# Reshaping a minibinder against the copper chaperone CopZ

A lone phenylalanine was the only aromatic residue in our site on the copper chaperone CopZ, a surface otherwise rich in lysines. Facing it was an 80-residue helical minibinder.

Our target: MEKVMMKLSGMTCPSCLSKIEKAVGSLDGTDQIKVLFNAGKLKFTLDPDKTKTVDVKTAIEKMGYEVQEIKEKELN

Our starting binder: SKQAIADVADVVVFDLPKEVIKSGKVDDDLIDETAKVVAENGVPPPDAGGSPEAAAKHPKFRKEVAEVLQPVLKEAAKES

Co-folded model of the target and the binder:
């Protein structure tokens, strides 16, 4: 399991929160999804055997947001 | 707002070493870093009336930051 933090641009309204949460949550192996709207960040946990970080990035970019930075840490 | 502080606190805690997260201690260093980042994002307390640096040292603002950090750090310790 990994803990992932992404910096997003283009989150301009609070309704984006639920849209982003739903899109990321539809991917297999994501959990603990939190949109940190006031910081412009998204965090979640990921099972790398089910979904790669790049696949989550792609899903977010398809929604029209830019992923500017990604930080990953192992959960142990 | 408290939500803005909570969002920034969550980001700061994410970057902390695992040992610090597990300790559960909200010390002055953590408050300083969080308050500085909140102020840099243009969320100064109403009473500060000045620069982000002055706002980050304001006692009332620092107390609010500390209060928000406690549950954020506690939740992060459960997740690690």
């Amino acid at each position: 399991m990994e803990k992932v933090m992404m910096k997003l641009s283009g989150m301009t309204c609070p309704s984006c929160l639920s849209k982003i949460e739903k899109a990321v949550g539809s991917l297999d192996g994501t959990d603990q999804i939190k949109v940190l709207f006031n910081a412009g960040k998204l965090k979640f946990t990921l099972d790398p055997d089910k979904t790669k970080t790049v696949d989550v990035k792609t899903a977010i970019e398809k929604m029209g947001y830019e992923v500017q930075e990604i930080k990953e840490k192992e959960l142990n | 707002s408290k939500q803005a502080i909570a969002d920034v606190a969550d980001v700061v805690v994410f970057d902390l070493p695992k040992e610090v997260i597990k300790s559960g201690k909200v010390d002055d260093d953590l408050i300083d870093e969080t308050a500085k980042v909140v102020a840099e994002n243009g969320v100064p307390p109403p009473d500060a009336g000045g620069s982000p640096e002055a706002a980050a040292k304001h006692p009332k603002f620092r107390k609010e930051v500390a209060e928000v950090l406690q549950p954020v750090l506690k939740e992060a310790a459960k997740e690690s």

All structures and effects on binding came from computer prediction rather than measurement. Each mutant carried swaps in the binder and was compared with the baseline, the best design up to that point.

## 1. p.Phe14Trp

Phe14, on the first helix, lay against target Lys3, Val4, Met5, Lys71 and Lys73. Predicted binding under p.Phe14Trp improved, giving a new baseline. Tryptophan kept those neighbours, its backbone hydrogen bond moved from target Lys73 to Lys3, and binder Asp15 gained a salt bridge to target Lys73. The larger ring probably covered the methionine and lysine stems better.

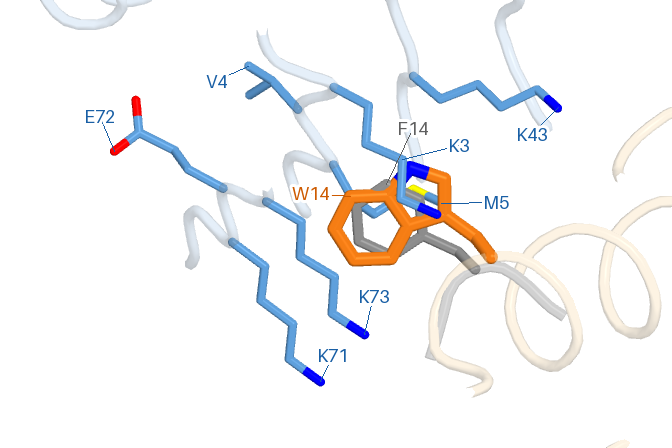
The p.Phe14Trp swap, old side chain gray and new orange, with target residues including Lys3, Met5 and Lys73 in blue. Throughout, dashed lines are the polar contacts of just the one model drawn; only those that persist from model to model count as bonds in the text.

## 2. p.Trp14Asp

Aspartate then replaced the tryptophan covering that patch. The prediction flagged p.Trp14Asp as probably far looser than the baseline. No reliable pose emerged, suggesting that these lysines needed nonpolar cover here more than an opposite charge.

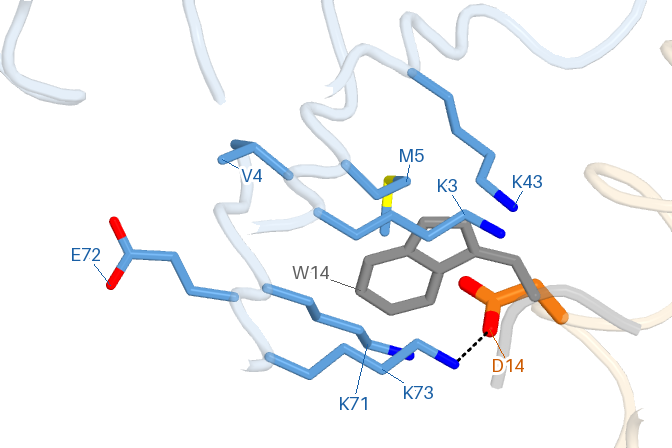
The p.Trp14Asp swap beside target Lys3, Met5 and Lys73.

## 3. p.Asp15Leu/p.Glu79Phe

Asp15 formed salt bridges with target Lys71 and Lys73, while Glu79, on the fifth helix, touched target Gln32. The computed consequence was worse binding. Leu15 still touched both lysines but could not pair with their charges, a plausible cost, though either swap could have been responsible.

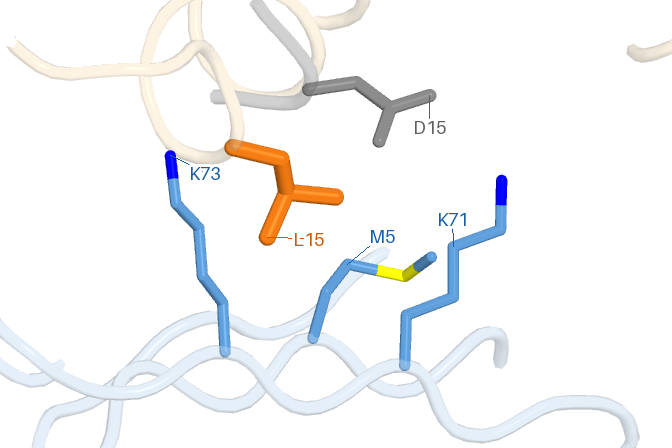
The p.Asp15Leu swap beside target Met5, Lys71 and Lys73.

## 4. p.Ser80Asn

The binder's terminal Ser80 grazed target Asn76. In silico, this mutant's affinity was on par with the baseline, which we retained. Asparagine only brushed target Lys3, Leu75 and Asn76, apparently too lightly to matter.

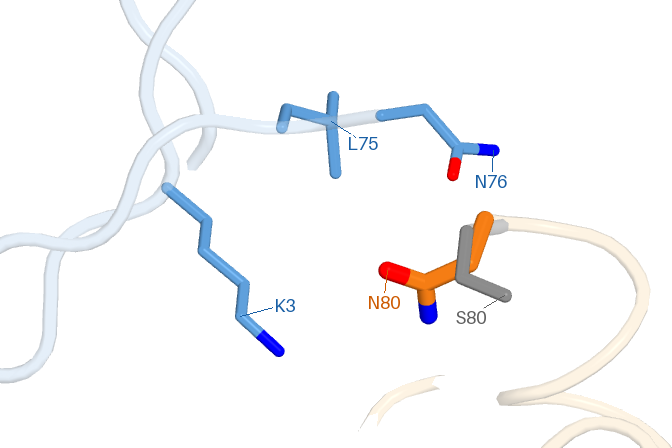
The p.Ser80Asn swap near target Lys3, Leu75 and Asn76.

## 5. p.Asp7Gln/p.Val11Gln

On the first helix, Asp7 touched target Leu36 and hydrogen-bonded to the backbone of target Phe37 and Asn38, plus the latter's side chain. Binder Val11 rested against target Met5 and Lys41. The modelled interface bound far worse, with no dependable pose. Glutamine may have been too long for aspartate's bonds, or too polar for valine's place.

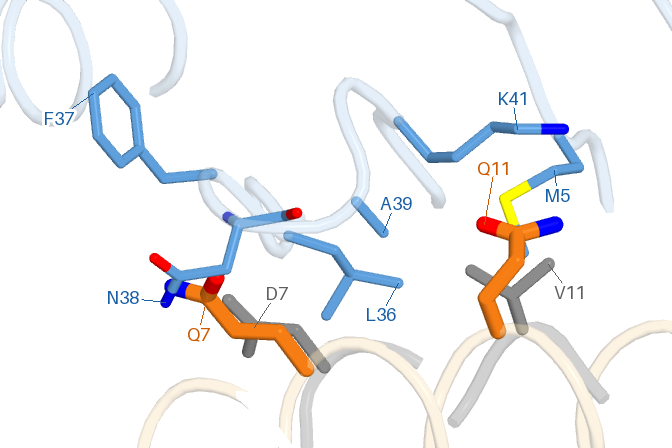
The p.Asp7Gln/p.Val11Gln mutant on the earlier pose, near target Phe37, Asn38 and Lys41.

## 6. p.Gln3Tyr/p.Asp7Asn

Binder Gln3 skimmed target Asn38, which binder Asp7 hydrogen-bonded. With both swapped, predicted affinity fell. Tyr3 leaned on that asparagine, and Asn7 kept the backbone bonds but lost the one to its side chain. An amide perhaps accepted hydrogen bonds less well than a carboxylate, although the tyrosine's effect was not separated.

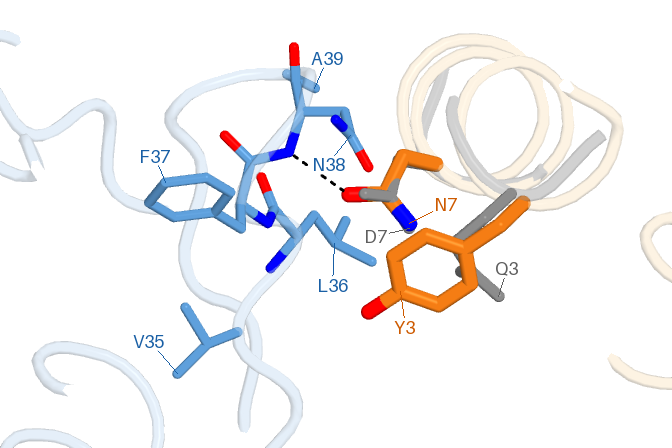
The p.Gln3Tyr/p.Asp7Asn swaps beside target Leu36, Phe37 and Asn38.

## 7. p.Asp10Trp/p.Asp32Thr

Asp10, on the first helix, made salt bridges with target Lys34 and Lys43 and touched target Leu36. Asp32, on the third, had no lasting contact. Predicted binding under these swaps improved, and both entered the baseline.

Trp10 lay across the same target residues, while Thr32 stayed out of the interface. Broad packing against leucine and lysine stems may have outweighed exposed salt bridges, but neither swap was tested alone.

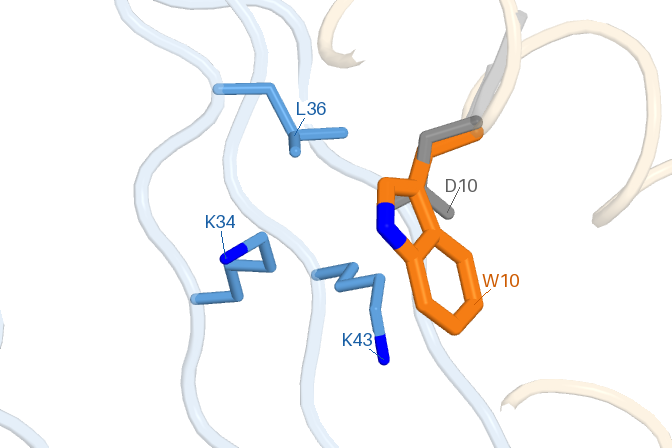
The p.Asp10Trp swap beside target Lys34, Leu36 and Lys43.

## 8. p.Lys18Ser/p.Glu79Pro

Lys18, on the second helix, hydrogen-bonded to the backbone of target Asn76. Binder Glu79 touched target Gln32 and now paired with target Lys43. This mutant was flagged as probably much looser than the baseline, and modelling found no trustworthy pose. Proline removed a charge and may have disturbed its helix, while serine may have been too short to reach the target.

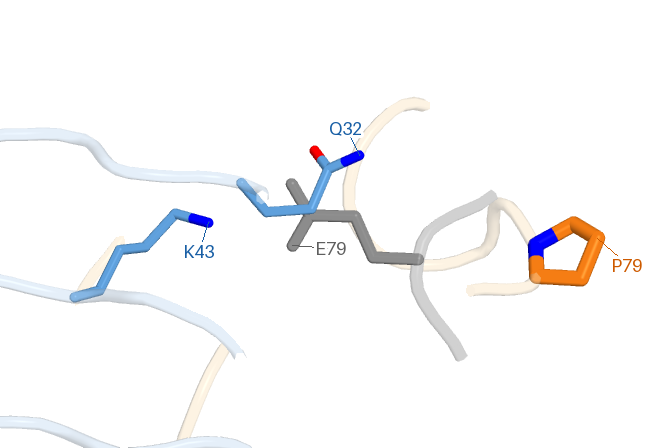
The p.Glu79Pro swap on the earlier pose, near target Gln32 and Lys43.

## 9. p.Asp7His/p.Asp15Glu

Binder Asp7 held target Phe37 and Asn38, and binder Asp15 held target Lys71 and Lys73. The predicted consequence of swapping both was much worse binding, without a convincing pose. Since glutamate preserved the charge, bulky histidine was the likelier cause, though an unproven one.

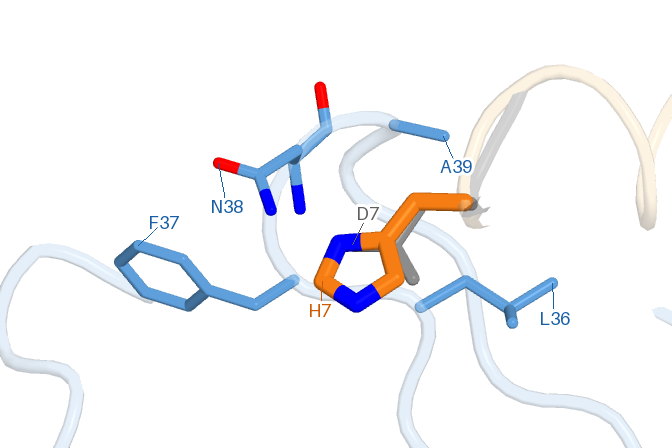
The p.Asp7His swap on the earlier pose, near target Phe37 and Asn38.

## 10. p.Ile21Trp

Ile21, on the second helix, scarcely reached target Lys3. In silico, affinity declined sharply relative to the baseline. The binder shifted, leaving Trp21 grazing target Asn38. Perhaps the original arrangement could not accommodate the ring.

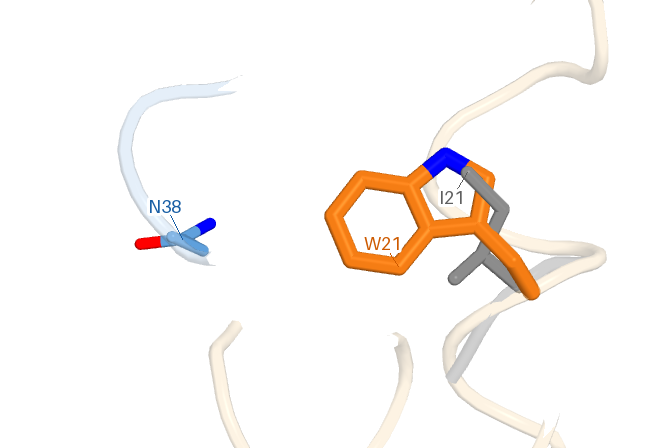
The p.Ile21Trp swap near target Asn38, with the old binder laid onto the new pose.

## 11. p.Glu33Lys

Glu33, on the third helix, made no persistent target contact. For this mutant, the computed interface bound far worse, and its placement became uncertain. Contacts did not explain this, though added positive charge might have disfavored a lysine-rich partner.

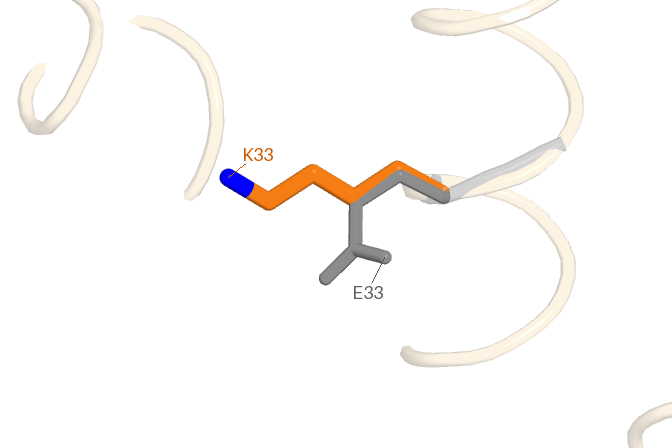
The p.Glu33Lys swap on the earlier pose, with no target residue close enough to draw.

## 12. p.Val38Ala/p.Ser80Glu

Binder Val38, on the third helix, had no stable target contact, and binder Ser80 brushed target Leu75. Through these swaps, predicted affinity rose, and we carried both forward.

Glu80 formed a salt bridge with target Lys3, while binder Ala38 remained unengaged and binder Lys18 lost its hold on target Asn76. The new charge pair was a plausible reason, but alanine could also have contributed.

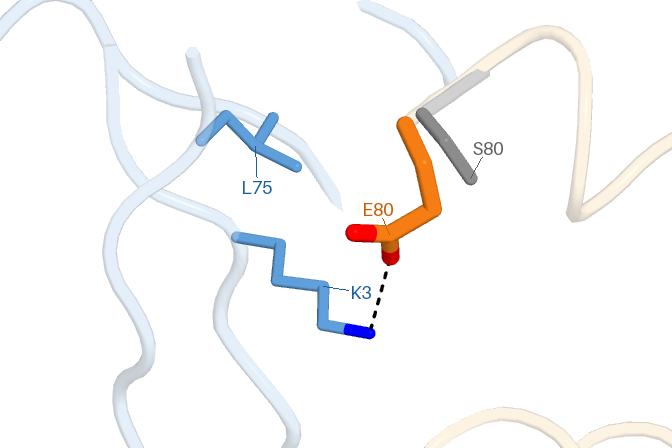
The p.Ser80Glu swap beside target Lys3 and Leu75.

## 13. p.Asp7Lys/p.Glu79Arg

These swaps reversed the charges of Asp7, bonded to target Phe37 and Asn38, and of binder Glu79, paired with target Lys43. Predicted binding was severely impaired, and no credible pose remained. Lysine could not accept aspartate's hydrogen bonds, and arginine presumably repelled the target lysine.

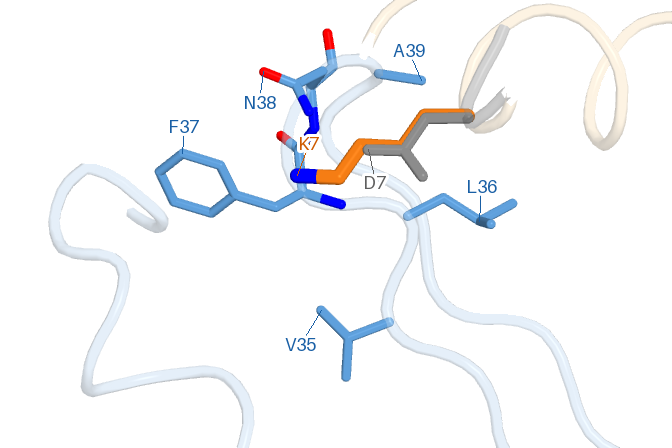
The p.Asp7Lys swap on the earlier pose, near target Phe37 and Asn38.

## 14. p.Leu16Ile/p.Asn41Asp

Leu16, in a binder loop, lightly touched target Lys73, while Asn41, on the third helix, skimmed target Asn38 and Ala39. The prediction flagged this pair as probably far looser than the baseline, with no reliable pose. Such faint contacts offered no clear explanation.

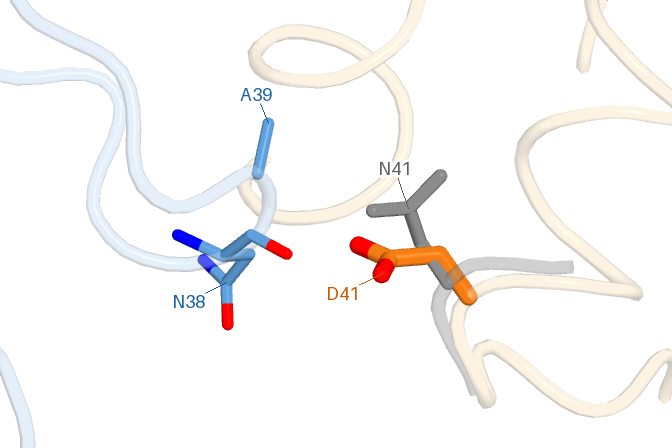
The p.Asn41Asp swap on the earlier pose, near target Asn38 and Ala39.

## 15. p.Lys18Asn

By now, binder Lys18 only grazed target Asn76. The computed consequence of this swap was much worse binding and an uncertain pose. The contact did not account for that, but asparagine, a poor helix former, might have unsettled the second helix.

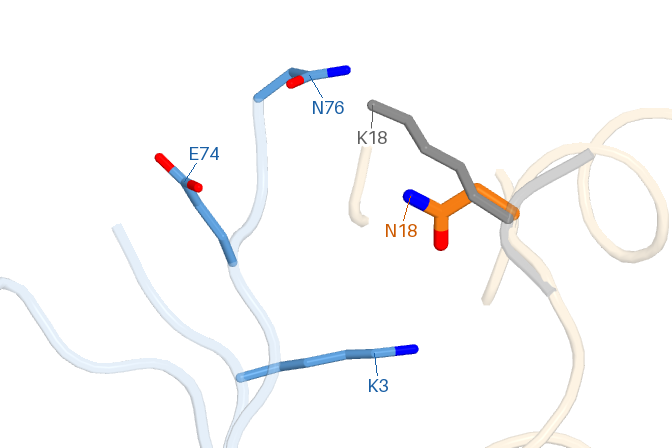
The p.Lys18Asn swap on the earlier pose, near target Lys3, Glu74 and Asn76.

## 16. p.Glu75Gly

Glu75, on the fifth helix, just reached target Lys34. In silico, affinity dropped far below the baseline. Gly75 made no lasting contact, and the binder shifted, its Asp7 losing target Leu36 and Phe37 and pairing with target Lys43. Flexible glycine may have weakened a supporting helix.

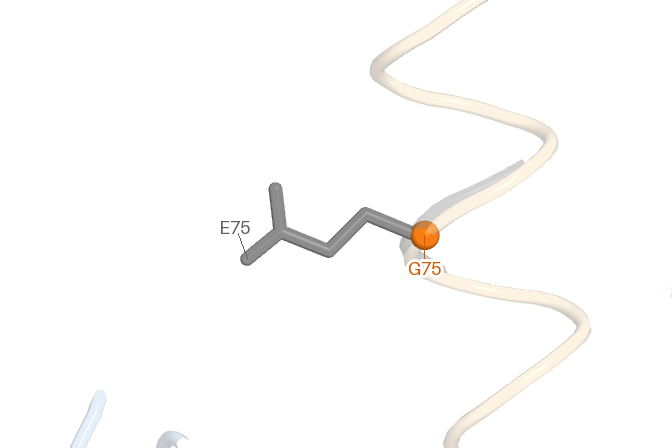
The p.Glu75Gly swap, with the old binder laid onto the new pose and no target residue close enough to draw.

## 17. p.Asp7Leu/p.Val11Met

Binder Asp7 still bonded to target Phe37 and Asn38, and binder Val11 rested on target Lys41. The modelled interface bound far worse, with no dependable pose. Leucine's inability to accept those hydrogen bonds was a likely cause, though methionine's length could also have hurt.

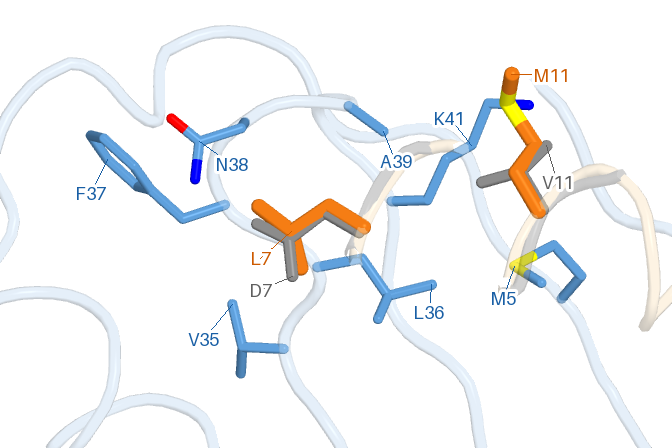
The p.Asp7Leu/p.Val11Met mutant on the earlier pose, near target Phe37, Asn38 and Lys41.

## What CopZ asked of a binder

The best design, p.Asp10Trp/p.Phe14Trp/p.Asp32Thr/p.Val38Ala/p.Ser80Glu, had a confidently modelled interface and was predicted to bind far better than the start.

Its sequence: SKQAIADVAWVVVWDLPKEVIKSGKVDDDLITETAKVAAENGVPPPDAGGSPEAAAKHPKFRKEVAEVLQPVLKEAAKEE

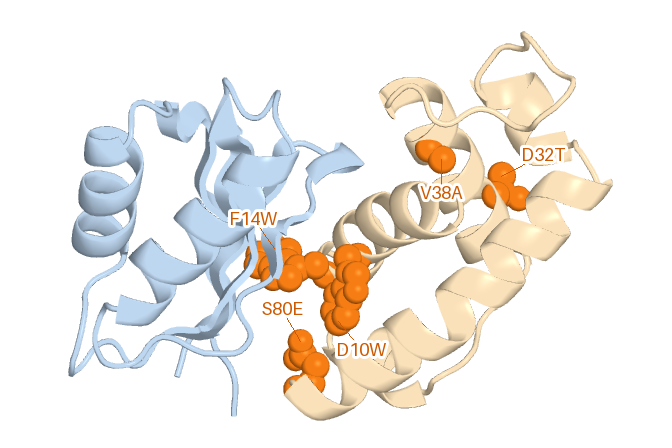
The final complex, target pale blue and binder pale orange, with side chains changed from the start as orange spheres.

The predictions favored large aromatics on the binder's first helix: Trp14 over target Met5 and nearby lysines and, less certainly, Trp10 over target Leu36. Alongside them, the binder's small Ala4 and Val11 met target Asn38 and Lys41. They also favored well-placed acids, with binder Asp7 bonding to target Phe37 and Asn38, and binder Asp15, Glu79 and Glu80 pairing with lysines.

Every mutant replacing Asp7, Asp15 or Glu79 fared worse, although each carried a second swap. The predictions also disfavored an acid at binder position 14, a bulky ring at 21, a positive charge at 33, and poor helix formers at 18 and 75, even though several of these positions hardly met the target.